Reading a minibinder's interface with a PIN domain protein

Target sequence: MKLLFDENISYRIVKKLKSSFPDSIHVSHTPLQYASRDRYIWEYAKNKGYIIVTFDEDFKDLADLLSFPPKVILLKTGNCSTNAVARLLLNTLTEITTFNNSGVYGLMEIS

Starting binder sequence: NDDDESEAELPLPPIDRDGLRSLRRGRNELRFDGRVRLDGRVRPLVITMRPDRRIARELLRRFPQ

The target is a predicted PIN domain nuclease from Dyadobacter, and the binder is a 65-residue miniprotein. The binder's second strand pairs with the target's last strand, from Leu107 to Ser111. On either side lie target helix residues such as Glu95 and Phe99, and loops carrying Ser67, Phe68, Val104 and Tyr105. Every structure here, and every gain, loss or tie, is computed rather than measured.

Each step alters the incumbent, the best design so far. Substitutions are always in the binder, and the partners they touch belong to the target.

Step 1. Is binding worse or better with phenylalanine in place of Ile15, alanine in place of Ser22 and proline in place of Asp39? Ile15 has no stable partner, Ser22 grazes Tyr105, and Asp39 hydrogen-bonds to Ser81. Result: Neither; predicted binding is about the same, and the incumbent stays. Phe15 only brushes Ser102, Ala22 touches nothing steadily, and Pro39 grazes Arg87. The Ser81 bond appears dispensable.

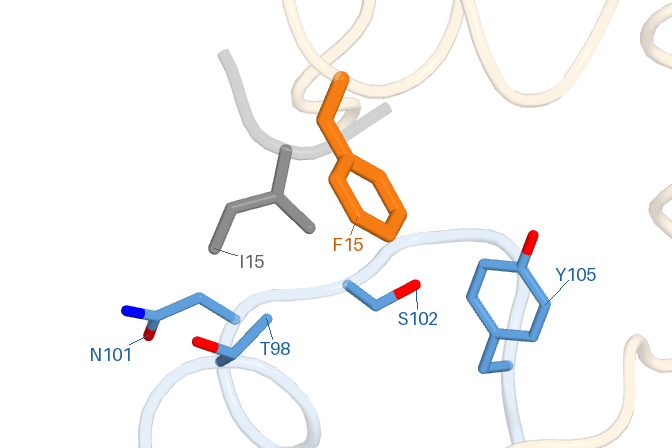
Phenylalanine in place of Ile15 near target Thr98, Ser102 and Tyr105, with the old side chain gray, the new one orange and target residues blue. Throughout, dashed lines are the polar contacts of just the one model drawn; the text follows the consensus of the predictions, so the two can differ.

Step 2. Glutamate in place of Leu45, glutamate in place of Met49 and lysine in place of Arg50: good idea or bad? Leu45 lightly touches Thr92 and its neighbors, Met49 rests against Glu95, Phe99, Tyr105 and Met108, and Arg50 forms a salt bridge with Asp64. Result: Bad; predicted affinity drops sharply. No reliable pose emerges. A negative charge in Met49's largely nonpolar pocket, beside Glu95, is a plausible cause, though it is not tested alone.

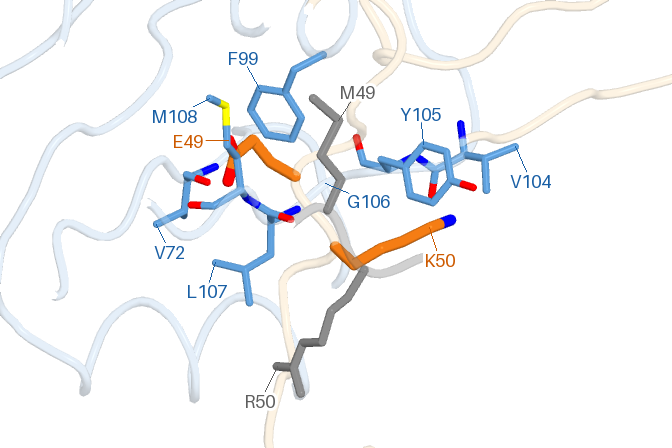
Lysine in place of Arg50 and glutamate in place of Met49, laid onto the earlier pose near target Phe99, Tyr105 and Met108.

Step 3. How does binding shift, if at all, with threonine in place of Asp52? The aspartate hydrogen-bonds to Ser67, lies against Phe68 and shares a backbone bond with Val104. Result: It shifts downward in the prediction. Thr52 keeps the Ser67 bond and meets Ala63, but loses Phe68 and Val104. A branched side chain may fit this loop less well.

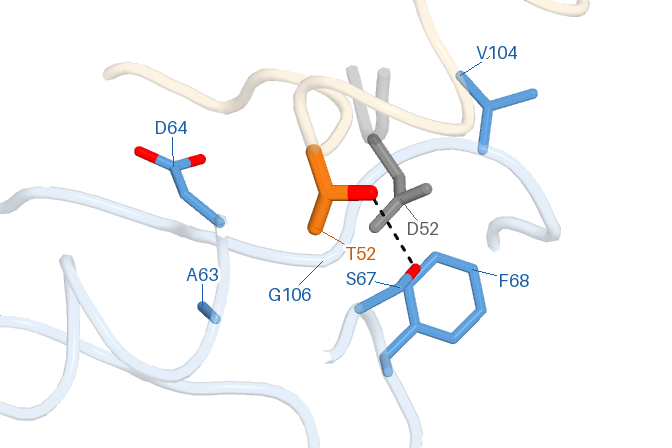
Threonine in place of Asp52, with target Ala63, Ser67, Phe68 and Val104.

Step 4. Is binding worse or better with threonine in place of Arg54, which hydrogen-bonds to the backbone of Leu65? Result: Neither, by the computed estimate, so the incumbent stands. Thr54 loses that bond and only skims Ser67, suggesting that the arginine contributes little.

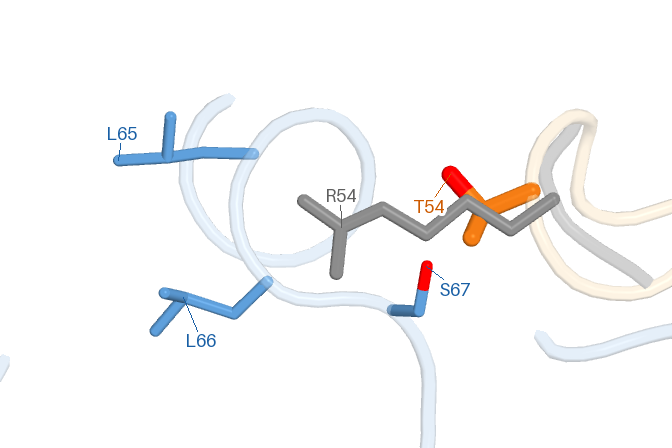
Threonine in place of Arg54, with target Leu65, Leu66 and Ser67.

Step 5. Is threonine in place of Ile55, which leans on Phe68, a good idea or a bad one? Result: Neither, really; modelled binding holds steady and the incumbent remains. Thr55 touches the loops only lightly, and binder Asp52 loses Phe68 and Val104. Binder Pro13 and Pro14 meanwhile reach Ser102 and Gly103, perhaps compensating.

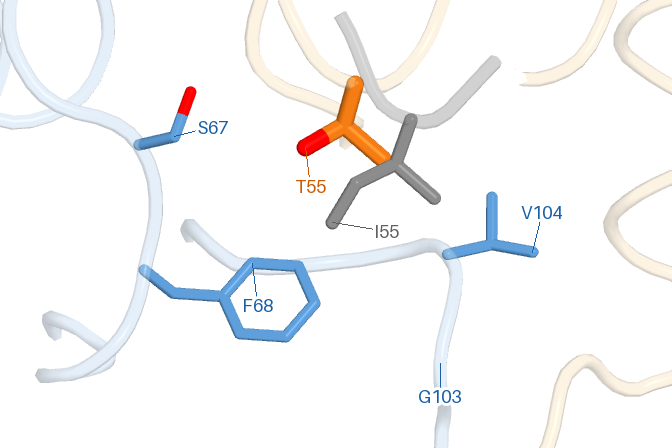
Threonine in place of Ile55, with target Ser67, Phe68, Gly103 and Val104.

Step 6. How does binding shift with isoleucine in place of Leu30, tyrosine in place of Asp39 and serine in place of Arg53? Leu30 sits against Tyr105, Asp39 bonds to Ser81, and Arg53 has no lasting contact. Result: Predicted binding shifts downward. The binder docks differently, with Ile30 on Glu95 and Met108, and neither Tyr39 nor Ser53 engaged. Which substitution moves it is unclear.

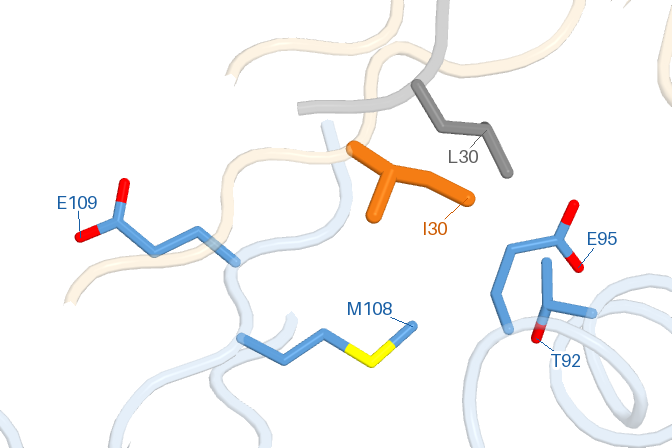
Isoleucine in place of Leu30, with the old binder laid onto the new pose near target Glu95 and Met108.

Step 7. Is binding worse or better with asparagine in place of Asp52, the partner of Ser67, Phe68 and Val104? Result: Worse, as modelled. Asn52 has nearly the same shape but no charge, and it holds only Ser67. Step 5 gives up the same Phe68 and Val104 contacts without penalty, so their loss is not a full explanation.

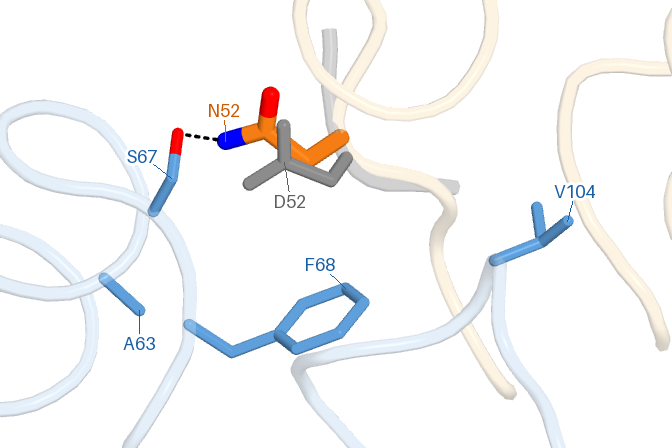
Asparagine in place of Asp52, with target Ser67, Phe68 and Val104.

Step 8. Histidine in place of Asp39, asparagine in place of Pro44 and lysine in place of Met49: good idea or bad? Asp39 bonds to Ser81, Pro44 grazes Ser111, and Met49 fills the pocket by Phe99. Result: Bad; expected affinity falls steeply, and the model finds no dependable pose. Together with step 2, this suggests that the pocket dislikes either charge, although both steps include other substitutions.

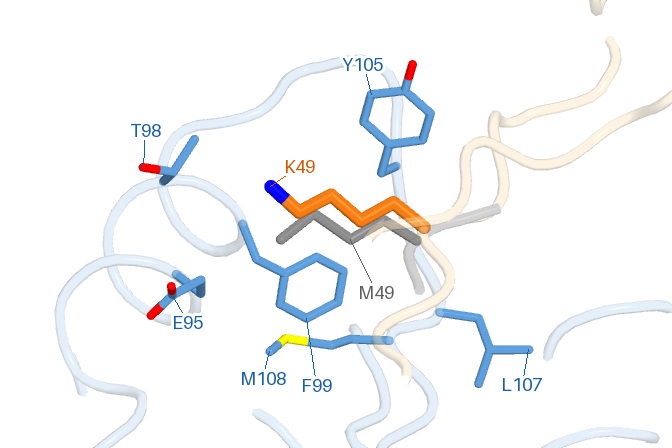
Lysine in place of Met49, with target Glu95, Phe99, Tyr105 and Met108.

Step 9. How does binding shift with histidine in place of Val36, tryptophan in place of Met49 and glutamate in place of Asp52? Their present partners include Asn91, the Phe99 pocket and Ser67, respectively. Result: It shifts far downward in the prediction. Trp49 keeps the pocket contacts and adds Thr98, and Glu52 holds Ser67 and Phe68, but His36 merely brushes Leu88. The pose moves, and binder Phe32 and Leu38 lose contacts on the target's helices. The added bulk may pry the surfaces apart.

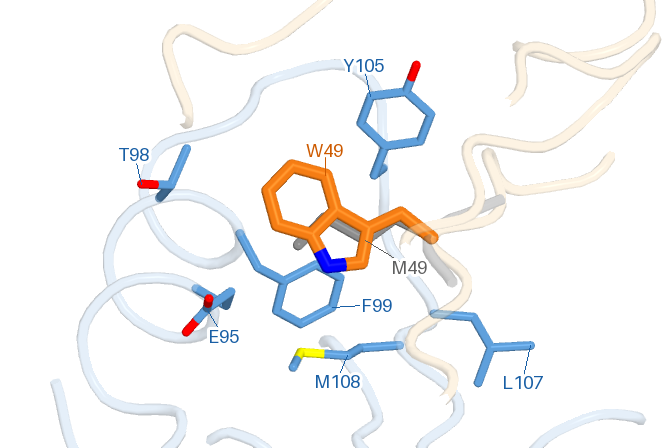
Tryptophan in place of Met49, with target Glu95, Thr98, Phe99, Tyr105 and Met108.

Step 10. Is binding worse or better with tyrosine in place of Phe32, methionine in place of Pro51 and leucine in place of Asp52? Phe32 lies on Glu95, Pro51 on Tyr105, and Asp52 bonds to Ser67. Result: Much worse, by prediction, with no trustworthy pose. Leucine's side chain cannot hydrogen-bond to Ser67, which may matter, but the three effects cannot be separated.

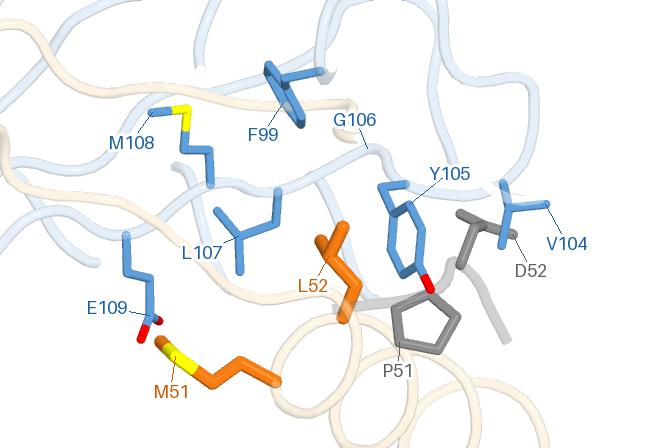
Leucine in place of Asp52 and methionine in place of Pro51, laid onto the earlier pose near target Val104 and Tyr105.

Step 11. Tyrosine in place of Leu30, histidine in place of Ile47 and tyrosine in place of Asp52: good idea or bad? Leu30 touches Tyr105, Ile47 nestles among Thr92, Glu95 and Met108, and Asp52 meets Ser67 and Phe68. Result: Bad; computed affinity plunges, and no convincing pose is found. Three rings replacing smaller side chains could crowd the interface.

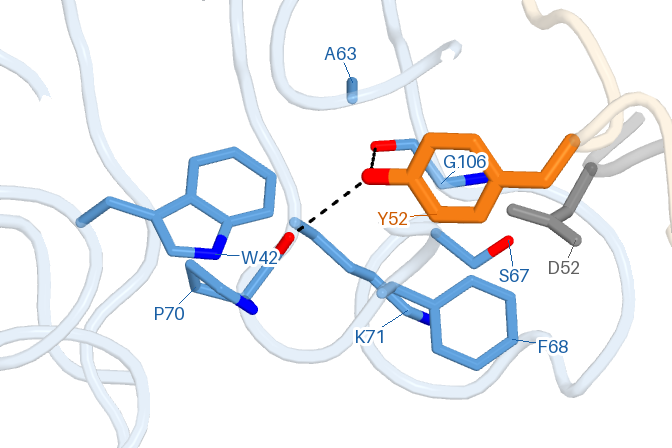
Tyrosine in place of Asp52, with target Ala63, Ser67, Phe68 and Pro70.

Step 12. How does binding shift with threonine in place of Val46, valine in place of Ile47 and serine in place of Asp52? Val46 pairs with the backbone of Ser111, Ile47 touches Thr92, Glu95 and Met108, and Asp52 bonds to Ser67. Result: Predicted binding hardly shifts, so the incumbent stays. Thr46 keeps the pairing, Val47 keeps Thr92 and Met108, and Ser52 keeps the Ser67 bond. Threonine and valine both suit strands, and in this company position 52 manages without a charge.

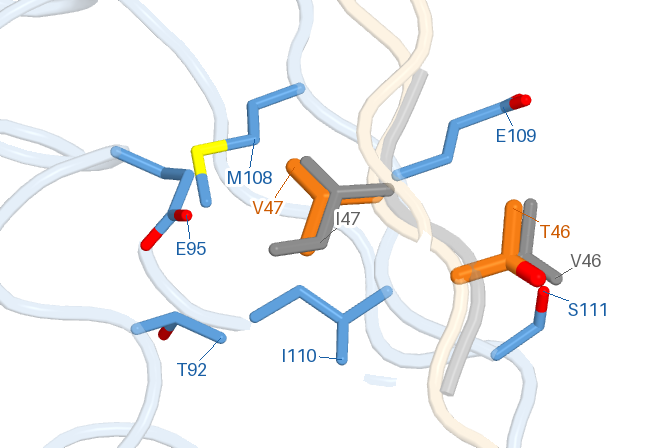
Valine in place of Ile47 and threonine in place of Val46, with target Thr92, Met108 and Ser111.

Step 13. Is binding worse or better with isoleucine in place of Leu10, valine in place of Ile47 and threonine in place of Ile55? Leu10 has no regular partner, Ile47 touches Thr92, Glu95 and Met108, and Ile55 touches Phe68. Result: Better, as predicted, and this becomes the incumbent. Val47 retains its partners, while Thr55 only grazes the loops. Ile10 meets target Gly49, and binder residues 12 to 14 reach Pro69, Ser102 and Gly103. Engaging this early segment may help, but no single substitution can take the credit.

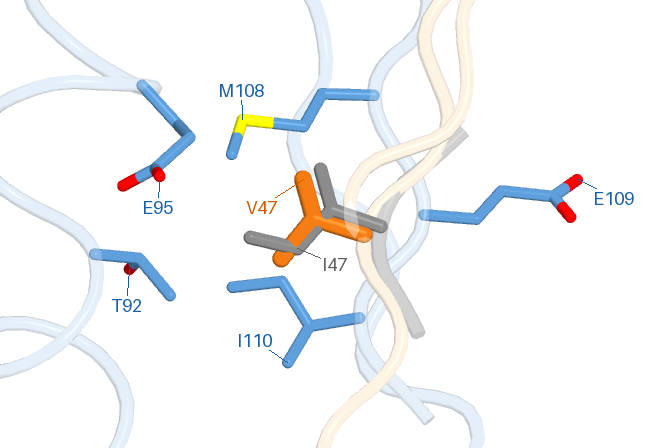
Valine in place of Ile47, with target Thr92, Glu95 and Met108.

Step 14. Is isoleucine in place of Met49 a good idea or a bad one? The methionine now touches Glu95, Thr98, Phe99 and Tyr105. Result: Bad; modelled affinity drops. Ile49 touches Phe99, Tyr105 and Met108 but misses Glu95 and Thr98. Being nonpolar is apparently not enough, and methionine's long, flexible chain probably fits better.

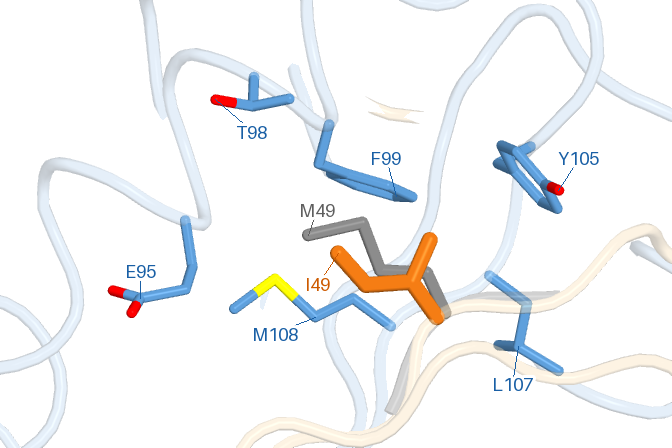
Isoleucine in place of Met49, with target Glu95, Thr98, Phe99, Tyr105 and Met108.

Step 15. How does binding shift with threonine in place of Val46, methionine in place of Pro51 and glutamate in place of Arg53? Val46 pairs with Ser111, Pro51 covers Val104 and Tyr105, and Arg53 now contacts Asp64. Result: The prediction shows no real shift, and the incumbent holds. Thr46 and Met51 keep their predecessors' partners. Glu53 leaves Asp64, possibly repelled by the like charge, and binder residues 10, 12 and 13 lose their contacts.

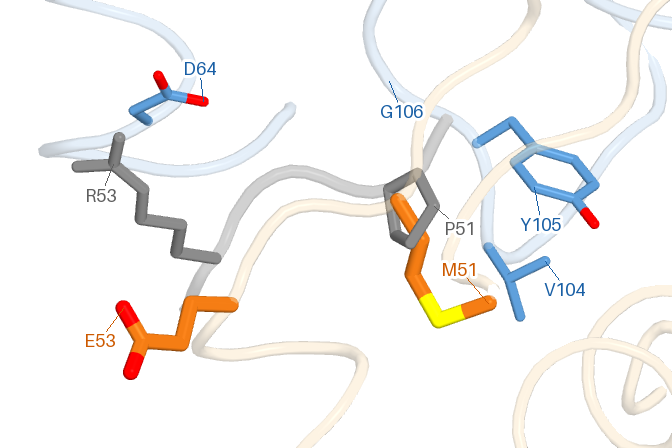
Methionine in place of Pro51 and glutamate in place of Arg53, with target Asp64, Val104 and Tyr105.

Step 16. Is binding worse or better with only methionine in place of Pro51, the residue against Val104 and Tyr105? Result: Far better in the prediction, making this the incumbent. Met51 has the same partners, but binder Ile15 now settles on Thr98, Ser102 and Tyr105 as residues 10, 12 and 13 let go. The longer, flexible side chain may help build a nonpolar cluster around Tyr105. Thr46, Glu53 or both apparently mask this benefit in step 15.

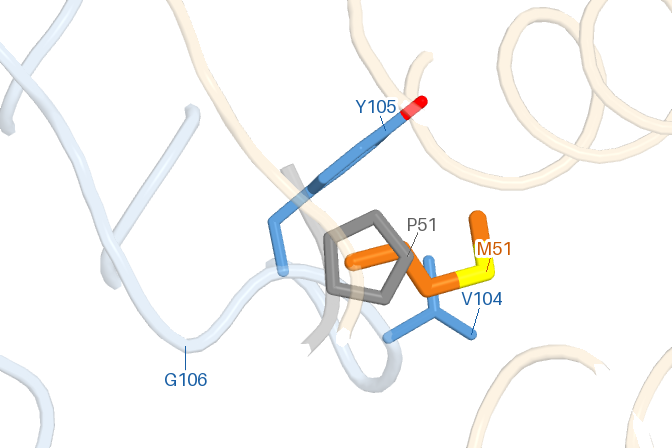
Methionine in place of Pro51, with target Val104, Tyr105 and Gly106.

Step 17. Isoleucine in place of Val36, isoleucine in place of Thr48 and tyrosine in place of Phe63: good idea or bad? Val36 touches Arg87 and Asn91, Thr48 pairs with the backbone of Glu109, and Phe63 has no steady partner. Result: Bad; predicted affinity falls a long way. Ile36 adds Leu88, Ile48 keeps the pairing, and Tyr63 stays unengaged. These local contacts do not explain the fall, but binder Ile15 loses its grip on the target, which might.

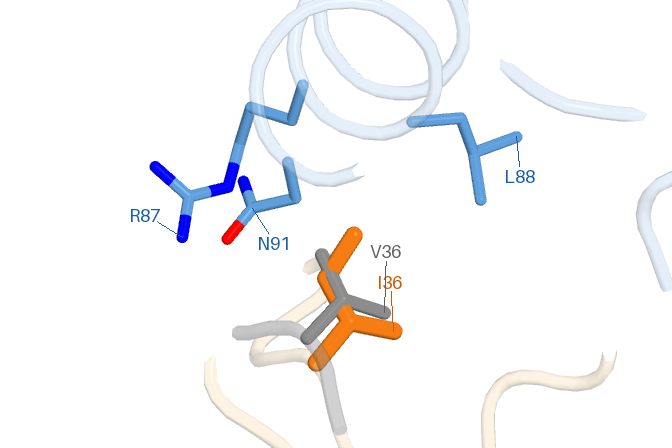
Isoleucine in place of Val36, with target Arg87, Leu88 and Asn91.

Step 18. How does binding shift with glutamine in place of Arg37, whose backbone hydrogen-bonds to Arg87? Result: Computed binding is essentially level, and the incumbent stays. Gln37 makes the same bond, probably because it depends on the backbone rather than the side chain.

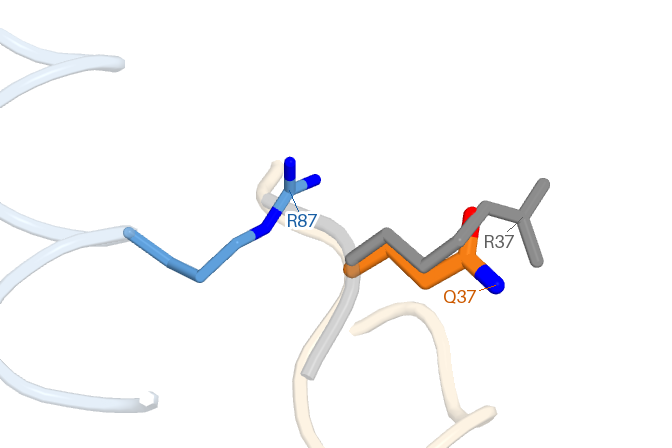
Glutamine in place of Arg37, with target Arg87.

The best design is that of step 16, which carries Ile10, Val47, Met51 and Thr55 and is predicted to bind far better than the start.

Final binder sequence: NDDDESEAEIPLPPIDRDGLRSLRRGRNELRFDGRVRLDGRVRPLVVTMRMDRRTARELLRRFPQ

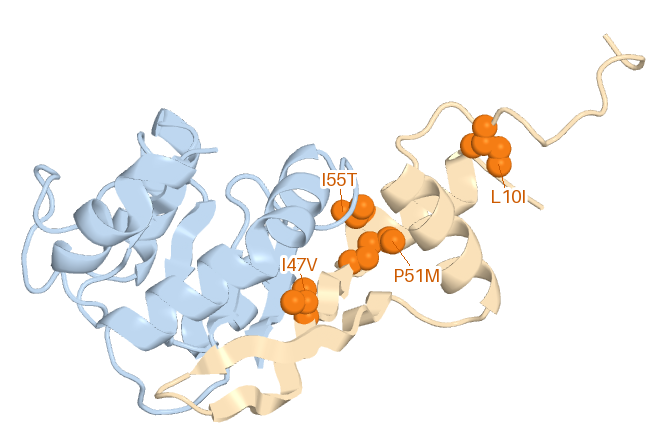
The final complex, with the target pale blue, the binder pale orange and side chains that differ from the start as orange spheres.

The predictions favor a binder whose positions 46, 48 and 50 pair through the backbone with the target's last strand. Beside them, position 47 suits valine or isoleucine against Thr92 and Met108, and position 49 suits methionine in the Phe99 pocket. The clearest single gain comes from methionine at 51, over Val104 and Tyr105, accompanied by binder Ile15 packing on Tyr105. At 52 the predictions favor keeping aspartate for Ser67: serine is tolerated in one combination, while threonine and asparagine each do worse.

The side chains at 37, 54 and 55 look more forgiving. Isoleucine at 49 is best avoided. Charge or a large ring at 49, and larger or nonpolar residues at 52, also look unfavorable, though they appear only alongside other substitutions.